The target is a helix-turn-helix protein from Pseudonocardiaceae.

Target sequence: MTVRLRVHVFDRMARAAGFRSDFQVAAAMGVNRSTVKRVKDGKLRPGPAFIGGALTALAPKKFEELFQVVDQERTE

Starting antibody Fv, numbered sequentially along each chain: VH: QVQLQQSGGGLVQPGGSMKIFCAASGFTKRIPFMDWVRQSPEKGLEWVAEIFSFPDRTETYYAESVKGRFTITRDDSKSRMSLQMNSLRAEDTGIYYCSGILAEEDYWGQGTTVTVSS VL: DIQLTQTPLSLPVSLGDQASISCRSSQSLKESDDTYNLHWYLQKPGQSPKLLIYKATNLASGVPDRFSGSGSGTDFTLKISSVEAEDLGVYFCSQDQERITFGGGTKLEIK

Computed backbone of the complex, before any changes:
């Protein structure tokens, strides 16, 4: 089991929350800007700090709005 | 009415100090990032400072030209941001705007003039 | 810092003309989702800047569709299909990919 970021939802919610850029959203999440960029580019899996920061800063109605839970054994 | 309302400003001698203010009124939610941007004929629009504030954390950022001389602060209980400007120089002269975005809308204050002259 | 270079500095037009203003960035403004952190503002005399176009191509609320934005990477263009009197003023591009910076401005004026 792993999670993937729904990048288009993340970007839409960041703009709605008043964050103009990856720099601002990373500051609000308490993570490095490079972490946000690497996760959005698919070069890094979202870790606990990223997930917790995103849920706190963007406050989705539910986890699955921002993240997709995937079963690596059954998912292509 | 939803607006950013500025106050303060005026004439000050070089080396002096001044504080300017930006009050948010009519907003249903906090603006998470607020900025000061100044404008002069010589340099155009120039970013000055930014403040980010969540309940448990505040972060501030400054342009190199003002670092160590200017202090941005925010009082969420009064929905007000301020910029304390110390050791003022002639090149700090300009119109100062506060700005922020919320719900994809871009908000700017009306501008306040700071004149640093002997 | 990311530098933005606008051309021309002054653009004299007749009403009804098409106008085109360029903004060039010292670094790519591309996001991973193929959007661009480049915005356009109009400032009329005695007023604060007003957002016209965000993310290179999106019209801000209440902006007429005679305005359009295009470009990618480092090169961006604002176009006005038919200039009206209320369009006169100074146009600025801005980027917020890093610390906010602004172009030097382009004055749109009647020849």
């Amino acid at each position: 089991m792993t999670v993937r970021l729904r990048v288009h939802v993340f970007d839409r919610m960041a703009r709605a929350a008043g964050f103009r850029s990856d720099f601002q959203v990373a500051a609000a999440m308490g993570v490095n800007r490079s972490t946000v960029k690497r996760v959005k580019d698919g070069k890094l899996r979202p870790g606990p700090a990223f997930i917790g920061g995103a849920l706190t800063a963007l406050a989705p109605k539910k986890f699955e709005e921002l993240f997709q839970v995937v079963d690596q054994e059954r998912t292509e | 009415q939803v607006q950013l309302q500025q106050s303060g400003g005026g004439l000050v001698q070089p080396g002096g100090s001044m504080k300017i203010f930006c009050a948010a009124s009519g907003f249903t939610k906090r603006i998470p990032f607020m900025d000061w941007v100044r404008q002069s004929p010589e340099k155009g629009l120039e970013w000055v400072a930014e403040i980010f504030s969540f309940p448990d954390r505040t972060e501030t950022y400054y342009a190199e030209s003002v670092k160590g001389r200017f202090t941005i602060t925010r009082d969420d209980s009064k929905s007000r941001m301020s910029l304390q400007m110390n050791s003022l120089r002639a090149e700090d002269t300009g119109i100062y705007y506060c700005s922020g975005i919320l719900a994809e809308e871009d908000y700017w204050g009306q501008g306040t003039t700071v004149t640093v002259s002997s | 810092d990311i530098q933005l270079t606008q051309t021309p500095l002054s653009l004299p037009v007749s009403l009804g003309d098409q106008a085109s203003i360029s903004c060039r960035s010292s670094q790519s403004l591309k996001e991973s989702d193929d959007t661009y952190n480049l915005h356009w503002y109009l400032q009329k005399p005695g007023q604060s800047p007003k957002l016209l176009i965000y993310k290179a191509t999106n019209l801000a609320s209440g902006v007429p569709d005679r305005f359009s934005g295009s470009g990618s990477g480092t090169d961006f263009t604002l176009k006005i299909s038919s200039v009206e009197a209320e369009d006169l003023g100074v146009y600025f591009c801005s980027q917020d990919q890093e610390r906010i910076t602004f172009g030097g401005g382009t004055k749109l004026e009647i020849k």

All structures and changes in binding described here come from computation, not measurement.

## Trial 1

Four heavy-chain replacements come together: phenylalanine 54 to isoleucine, arginine 57 to glutamate, leucine 102 to glycine and alanine 103 to isoleucine. Phe54 rests on target Ala57, Arg57 hydrogen-bonds to the backbone of target Ala27 and Ala28, Leu102 grazes target Ala17 and Gly18, and Ala103 shares a backbone hydrogen bond with target Ala16.

Against the parent, here the starting design, the variant is predicted to bind more weakly. Its placement is uncertain. Glutamate cannot donate arginine's hydrogen bonds, which is one possible cause.

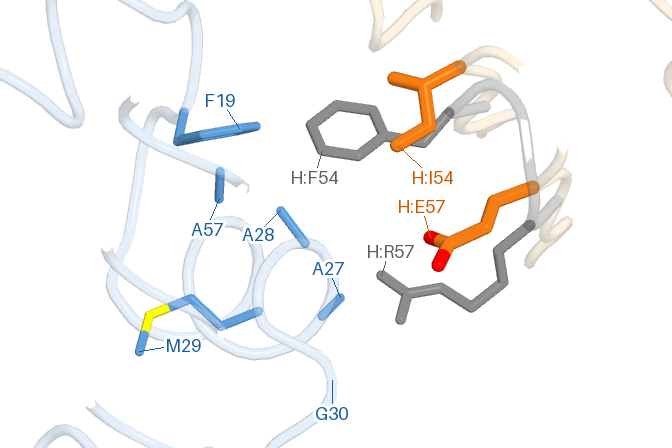
Heavy-chain Glu57 and Ile54, overlaid on the parent's pose near target Ala27, Ala28 and Ala57, with old side chains gray, new ones orange and target residues blue. Only one of the repeated predictions is pictured each time, with dashes for its possible hydrogen bonds; a bond that most other predictions lack is treated as absent in the text.

## Trial 2

The light chain takes lysine 30 to glutamate and isoleucine 100 to arginine. Neither original residue touches the target consistently.

With these replacements, the modelled complex seems far more tightly bound, and it becomes the parent. Glu30 finds no steady partner, while Arg100 lies against target Arg20. Arginines can stack their flat ends despite sharing a charge, which may help, but neither replacement is tested alone.

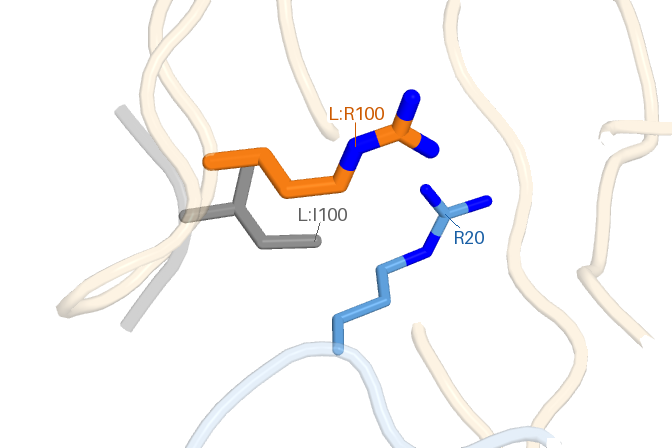
Light-chain isoleucine 100 to arginine, with target Arg20.

## Trial 3

The heavy chain takes leucine 102 to phenylalanine and aspartate 106 to asparagine. Leu102 brushes target Ala16 through Gly18, and Asp106 forms a salt bridge with target Arg20.

This pair yields a much looser predicted binder, with no reliable docking position. Neutralizing Arg20's partner could be responsible, as could crowding by the new ring.

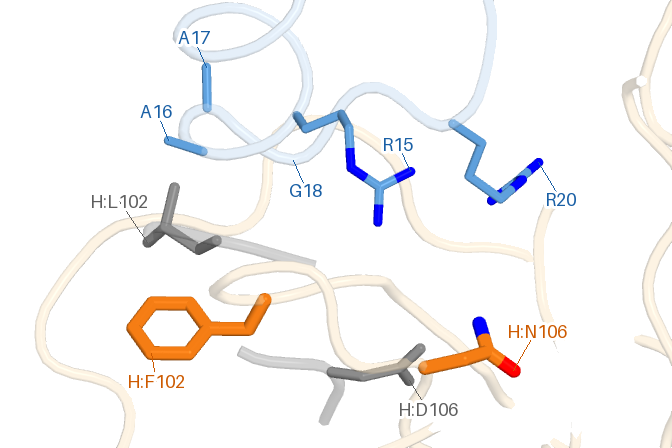
Heavy-chain Phe102 and Asn106, with target Arg15 through Gly18 and Arg20.

## Trial 4

Light-chain aspartate 33, which just reaches target His8, changes to glutamate.

The variant is a stronger predicted binder than the parent and succeeds it. The longer side chain keeps its charge and now grazes target Asp41, a contact that does not explain the gain.

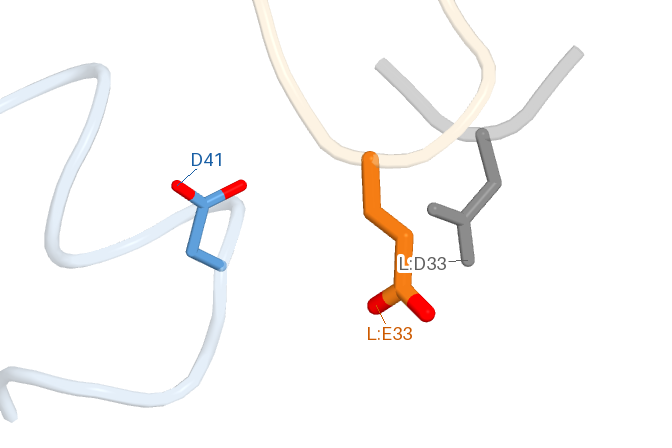
Light-chain aspartate 33 to glutamate, with target Asp41.

## Trial 5

Heavy-chain alanine 103 to glutamine accompanies light-chain arginine 100 to aspartate. Ala103 bonds to the backbone of target Ala16, and Arg100 leans on target Arg20.

Compared with the parent, the variant is expected to bind far more weakly. Gln103 keeps the backbone bond, but Asp100 makes no lasting contact and light-chain Asp96 stops packing on Arg20. Although heavy-chain Asp35 gains a salt bridge there, reach at light-chain position 100 may matter more than opposite charge.

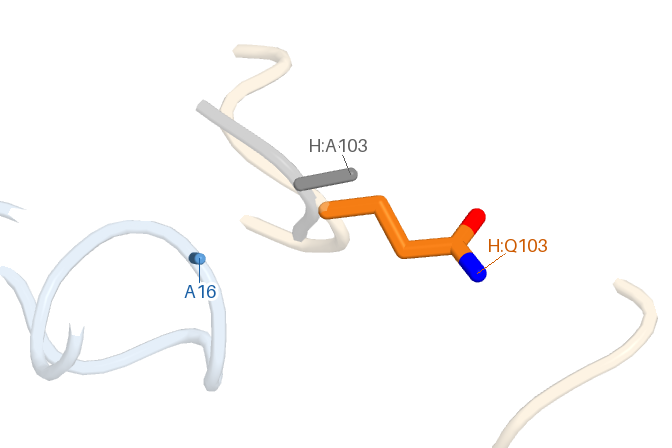
Heavy-chain alanine 103 to glutamine, with target Ala16.

## Trial 6

Heavy-chain isoleucine 101 to methionine and alanine 103 to asparagine join light-chain glutamine 97 to leucine. Ile101 covers target Arg15, Gly18, Phe19 and Arg20, Ala103 bonds to target Ala16, and Gln97 makes a backbone hydrogen bond with target Arg33.

The computed complex seems more tightly bound and becomes the parent. Met101 and Asn103 preserve the old contacts, Leu97 packs against Arg33, and heavy-chain Glu104 gains backbone hydrogen bonds with Arg15. A better-seated CDR-H3 loop may contribute, though the credit cannot be divided.

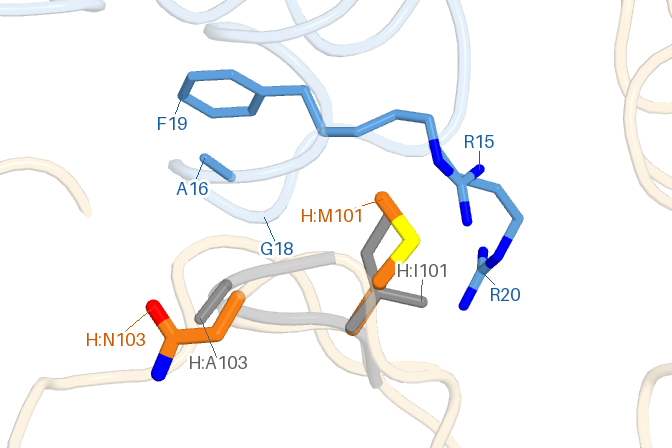
Heavy-chain Met101 and Asn103, with target Arg15, Ala16 and Gly18 through Arg20.

## Trial 7

Light-chain tyrosine 54, a framework residue lying against target Arg15, changes to glutamine.

This replacement yields a looser predicted binder. Gln54 loses the contact, and heavy-chain Met101 comes away from target Arg15, Gly18 and Phe19. The ring may therefore support the neighboring loop as well as touch the target.

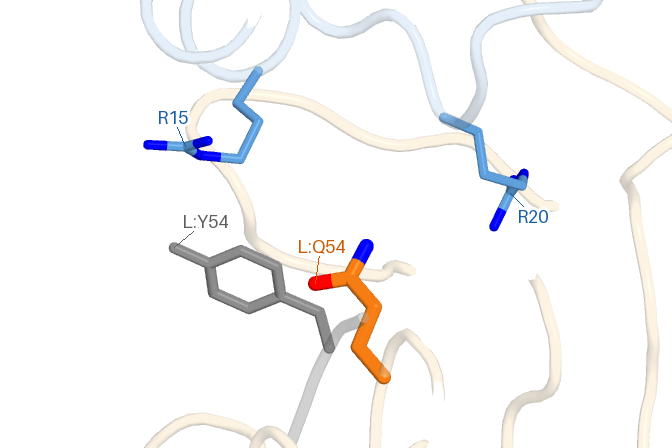
Light-chain tyrosine 54 to glutamine, with target Arg15 and Arg20.

## Trial 8

The replacements are heavy-chain phenylalanine 33 to threonine and arginine 57 to glutamine, with light-chain glutamate 31 to arginine and asparagine 37 to glutamine. Phe33 packs against target Phe19 and Gln24, Arg57 bonds to target backbone around Ala28, Glu31 hydrogen-bonds to the backbone of target Asp22, and Asn37 skims target Ser21.

The variant is a far weaker predicted binder than the parent, without a trustworthy pose. Several established contacts are disturbed at once, so no single cause stands out.

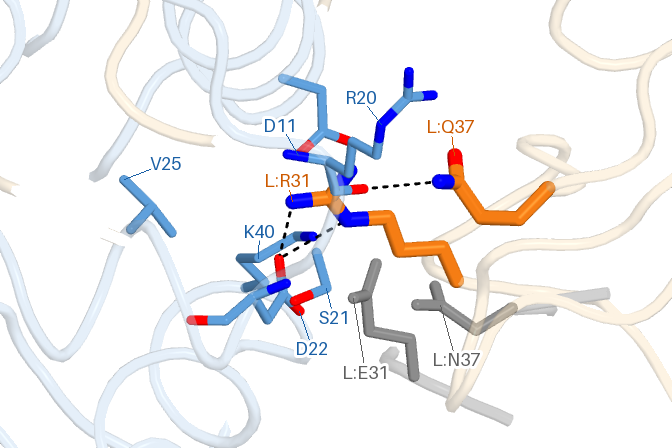
Light-chain Arg31 and Gln37, with target Arg20, Ser21 and Asp22.

## Trial 9

Light-chain tyrosine 54, still against target Arg15, changes to leucine.

Relative to the parent, predicted binding is much weaker. Leu54 does touch Arg15, but heavy-chain Met101 loses target Phe19 and heavy-chain Glu104 loses a backbone bond to Arg15. New salt bridges do not compensate. Since glutamine also falls short, tyrosine's flat ring or hydroxyl probably supplies something that mere contact cannot.

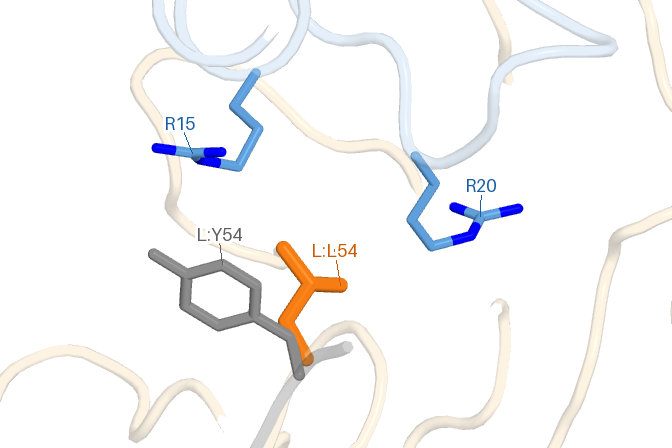
Light-chain tyrosine 54 to leucine, with target Arg15 and Arg20.

## Trial 10

The heavy chain takes arginine 30 to proline and phenylalanine 52 to lysine. Arg30 has no regular partner, while Phe52 sits on target Ala28.

With both, the modelled complex seems more loosely bound. Pro30 stays clear and Lys52 only brushes target Ala27. A charged chain probably covers this nonpolar spot poorly, though proline could also strain its loop.

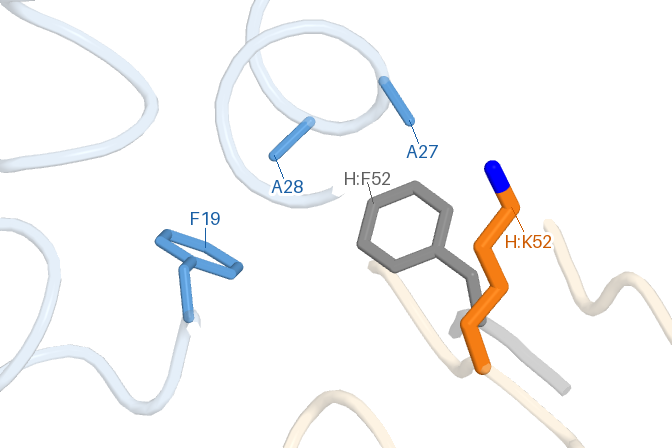
Heavy-chain phenylalanine 52 to lysine, with target Phe19, Ala27 and Ala28.

## Trial 11

Heavy-chain methionine 101 to tyrosine, glutamate 104 to glycine and aspartate 106 to glutamate join light-chain asparagine 37 to serine. Met101 covers target Arg15 and Gly18 through Arg20, Glu104 contacts target Arg15 and Ala16, Asp106 pairs with Arg20, and Asn37 grazes target Ser21.

The combination yields a tighter predicted binder, the new parent. Tyr101 covers the same patch, Gly104 keeps a backbone bond to Arg15, and heavy-chain Asn103 adds another. Light-chain Glu30 pairs with target Lys37. Glu106 hardly reaches Arg20, Ser37 has no steady contact, and light-chain Tyr54 leaves Arg15. A broad ring and a flexible glycine may together improve the loop's fit.

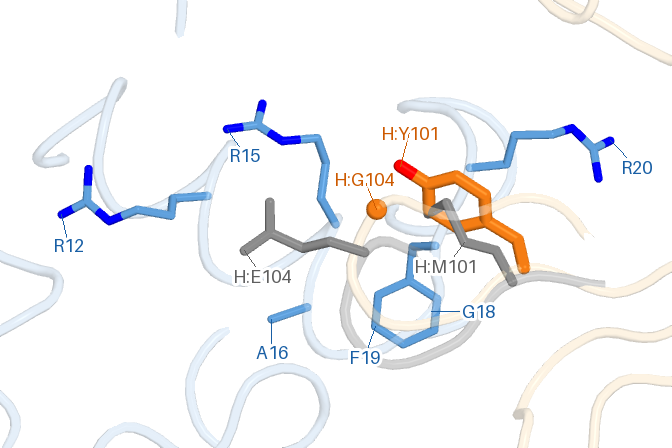
Heavy-chain Tyr101 and Gly104, with target Arg15, Ala16 and Gly18 through Arg20.

## Trial 12

The heavy chain takes phenylalanine 52 to tryptophan and tyrosine 101 to lysine. Phe52 rests on target Ala28, and Tyr101 spans the target patch from Arg15 to Arg20.

The variant is a much weaker predicted binder than the parent, and its position is unresolved. Tryptophan may be too bulky, or lysine may be repelled by the arginines.

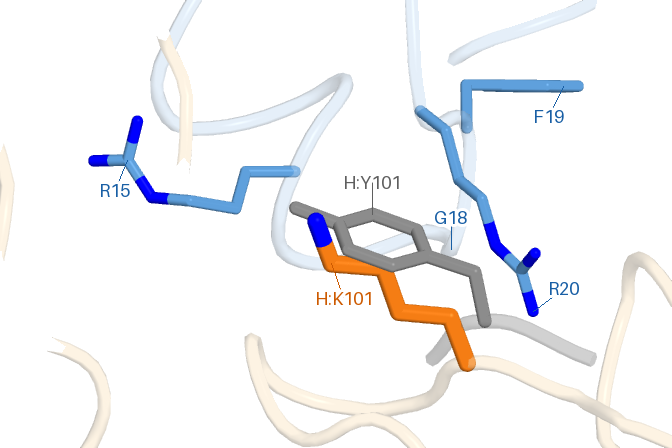
Heavy-chain tyrosine 101 to lysine, with target Arg15, Gly18, Phe19 and Arg20.

## Trial 13

Heavy-chain tyrosine 101 to lysine now comes alone, at that same target patch.

Set against the parent, the variant is expected to bind far more weakly. Lys101 gives up the packing and brings positive charge near target Arg15, while heavy-chain Asn103 loses its bond to target Ala16. Lysine alone could thus account for the previous result, leaving the tryptophan unjudged.

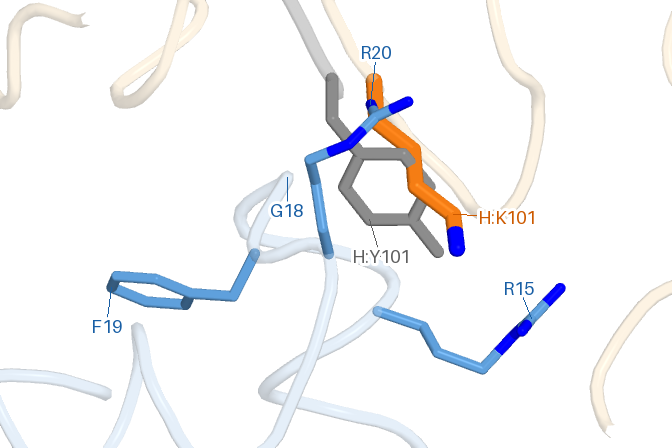
Heavy-chain Lys101 as a single replacement, with target Arg15 and Gly18 through Arg20.

## Trial 14

The light chain takes glutamate 31 to lysine and leucine 97 to isoleucine. Glu31 packs on target Asp22 and bonds to its backbone, while Leu97 holds target Arg33 through packing and a backbone bond.

The computed complex seems far more loosely bound, with no dependable arrangement. As in trial 8, a positive residue at position 31 accompanies a large loss. Glutamate's hydrogen bond may outweigh its repulsion from Asp22, although neither trial isolates it.

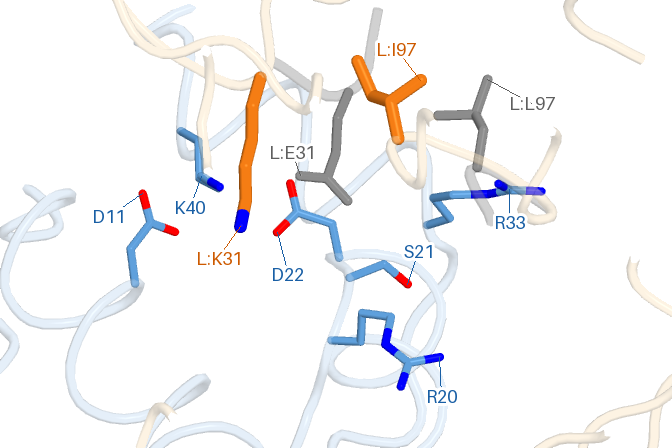
Light-chain Lys31 and Ile97, with target Asp22 and Arg33.

## Trial 15

Heavy-chain tyrosine 101 to threonine accompanies light-chain lysine 55 to glutamine. Tyr101 covers its usual patch, and Lys55 lightly touches target Arg20 and Ser21.

These replacements yield a looser predicted binder. Thr101 reaches only target Gly18, and Gln55 has no stable partner. Heavy-chain Asp35 and Glu50 gain salt bridges to Arg20, but threonine is probably too small to replace the lost packing.

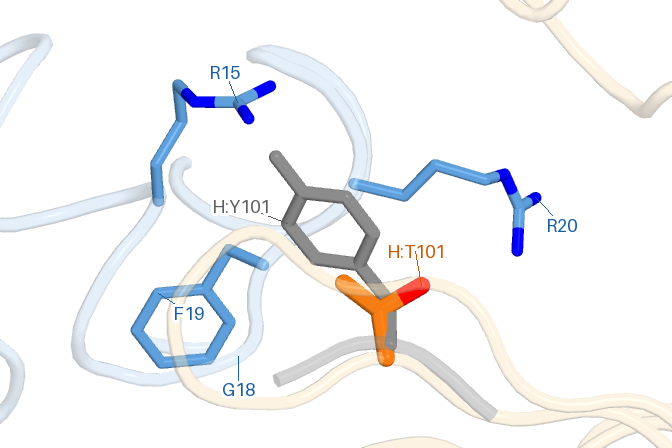
Heavy-chain tyrosine 101 to threonine, with target Arg15, Gly18, Phe19 and Arg20.

## Trial 16

Heavy-chain lysine 29 to tyrosine and glycine 104 to aspartate join light-chain aspartate 96 to lysine and arginine 100 to proline. Lys29 brushes target Ala16 and Ala17, and Gly104 bonds to target Arg15. Asp96 forms a salt bridge with target Arg20, against which Arg100 packs.

The variant is a weaker predicted binder than the parent. Asp104 adds a salt bridge to Arg15, but Tyr29 and Pro100 lack steady contacts, and Lys96 puts like charge beside Arg20. Disruption around Arg20 plausibly outweighs the gain.

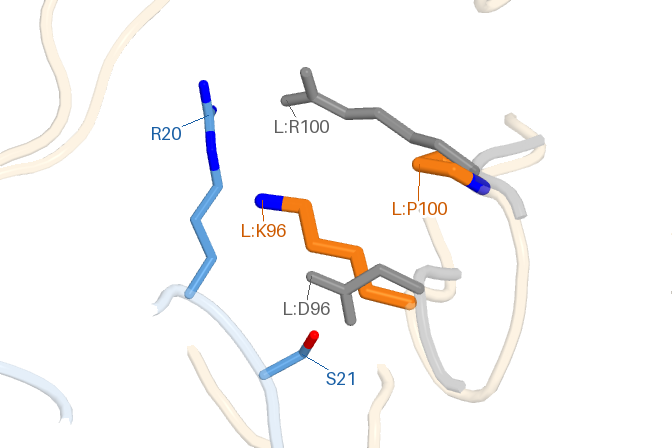
Light-chain Lys96 and Pro100, with target Arg20 and Ser21.

## What the target wants

The best design carries the replacements from trials 2, 4, 6 and 11. It has a confidently modelled interface and is predicted to bind far better than the start.

Final sequence: VH: QVQLQQSGGGLVQPGGSMKIFCAASGFTKRIPFMDWVRQSPEKGLEWVAEIFSFPDRTETYYAESVKGRFTITRDDSKSRMSLQMNSLRAEDTGIYYCSGYLNGEEYWGQGTTVTVSS VL: DIQLTQTPLSLPVSLGDQASISCRSSQSLEESEDTYSLHWYLQKPGQSPKLLIYKATNLASGVPDRFSGSGSGTDFTLKISSVEAEDLGVYFCSQDLERRTFGGGTKLEIK

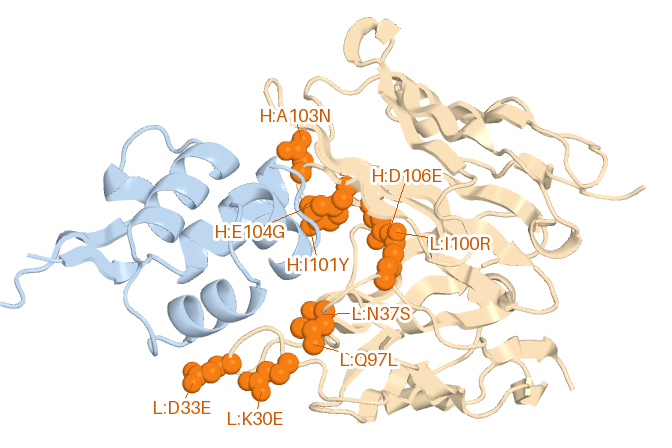
The final complex, with the target pale blue, the binder pale orange and side chains that differ from the start as orange spheres.

The predictions favor a sizeable uncharged side chain at heavy-chain position 101, covering target Arg15 and Gly18 through Arg20. Tyrosine, methionine and isoleucine all span this patch. Heavy-chain Asn103 and Gly104 bond through their backbones, so loop shape probably matters most there. Light-chain position 54 prefers tyrosine, at least alongside heavy-chain Met101.

On weaker evidence from combined replacements, the predictions favor keeping heavy-chain Phe33, Phe52 and Phe54 against target Phe19, Ala28 and Ala57, and heavy-chain Arg57 as a donor to the target backbone. In the light chain, they favor Asp96 and Arg100 around target Arg20, Leu97 against target Arg33, and glutamates at 30, 31 and 33, near target Lys37, Asp22 and Asp41. Only the last glutamate is supported by a single replacement.

They argue against lysine, and probably small residues, at heavy-chain position 101, and tentatively against positive charge at light-chain position 31. They also warn against choosing by charge alone, since several variants gain salt bridges yet lose packing and predicted affinity.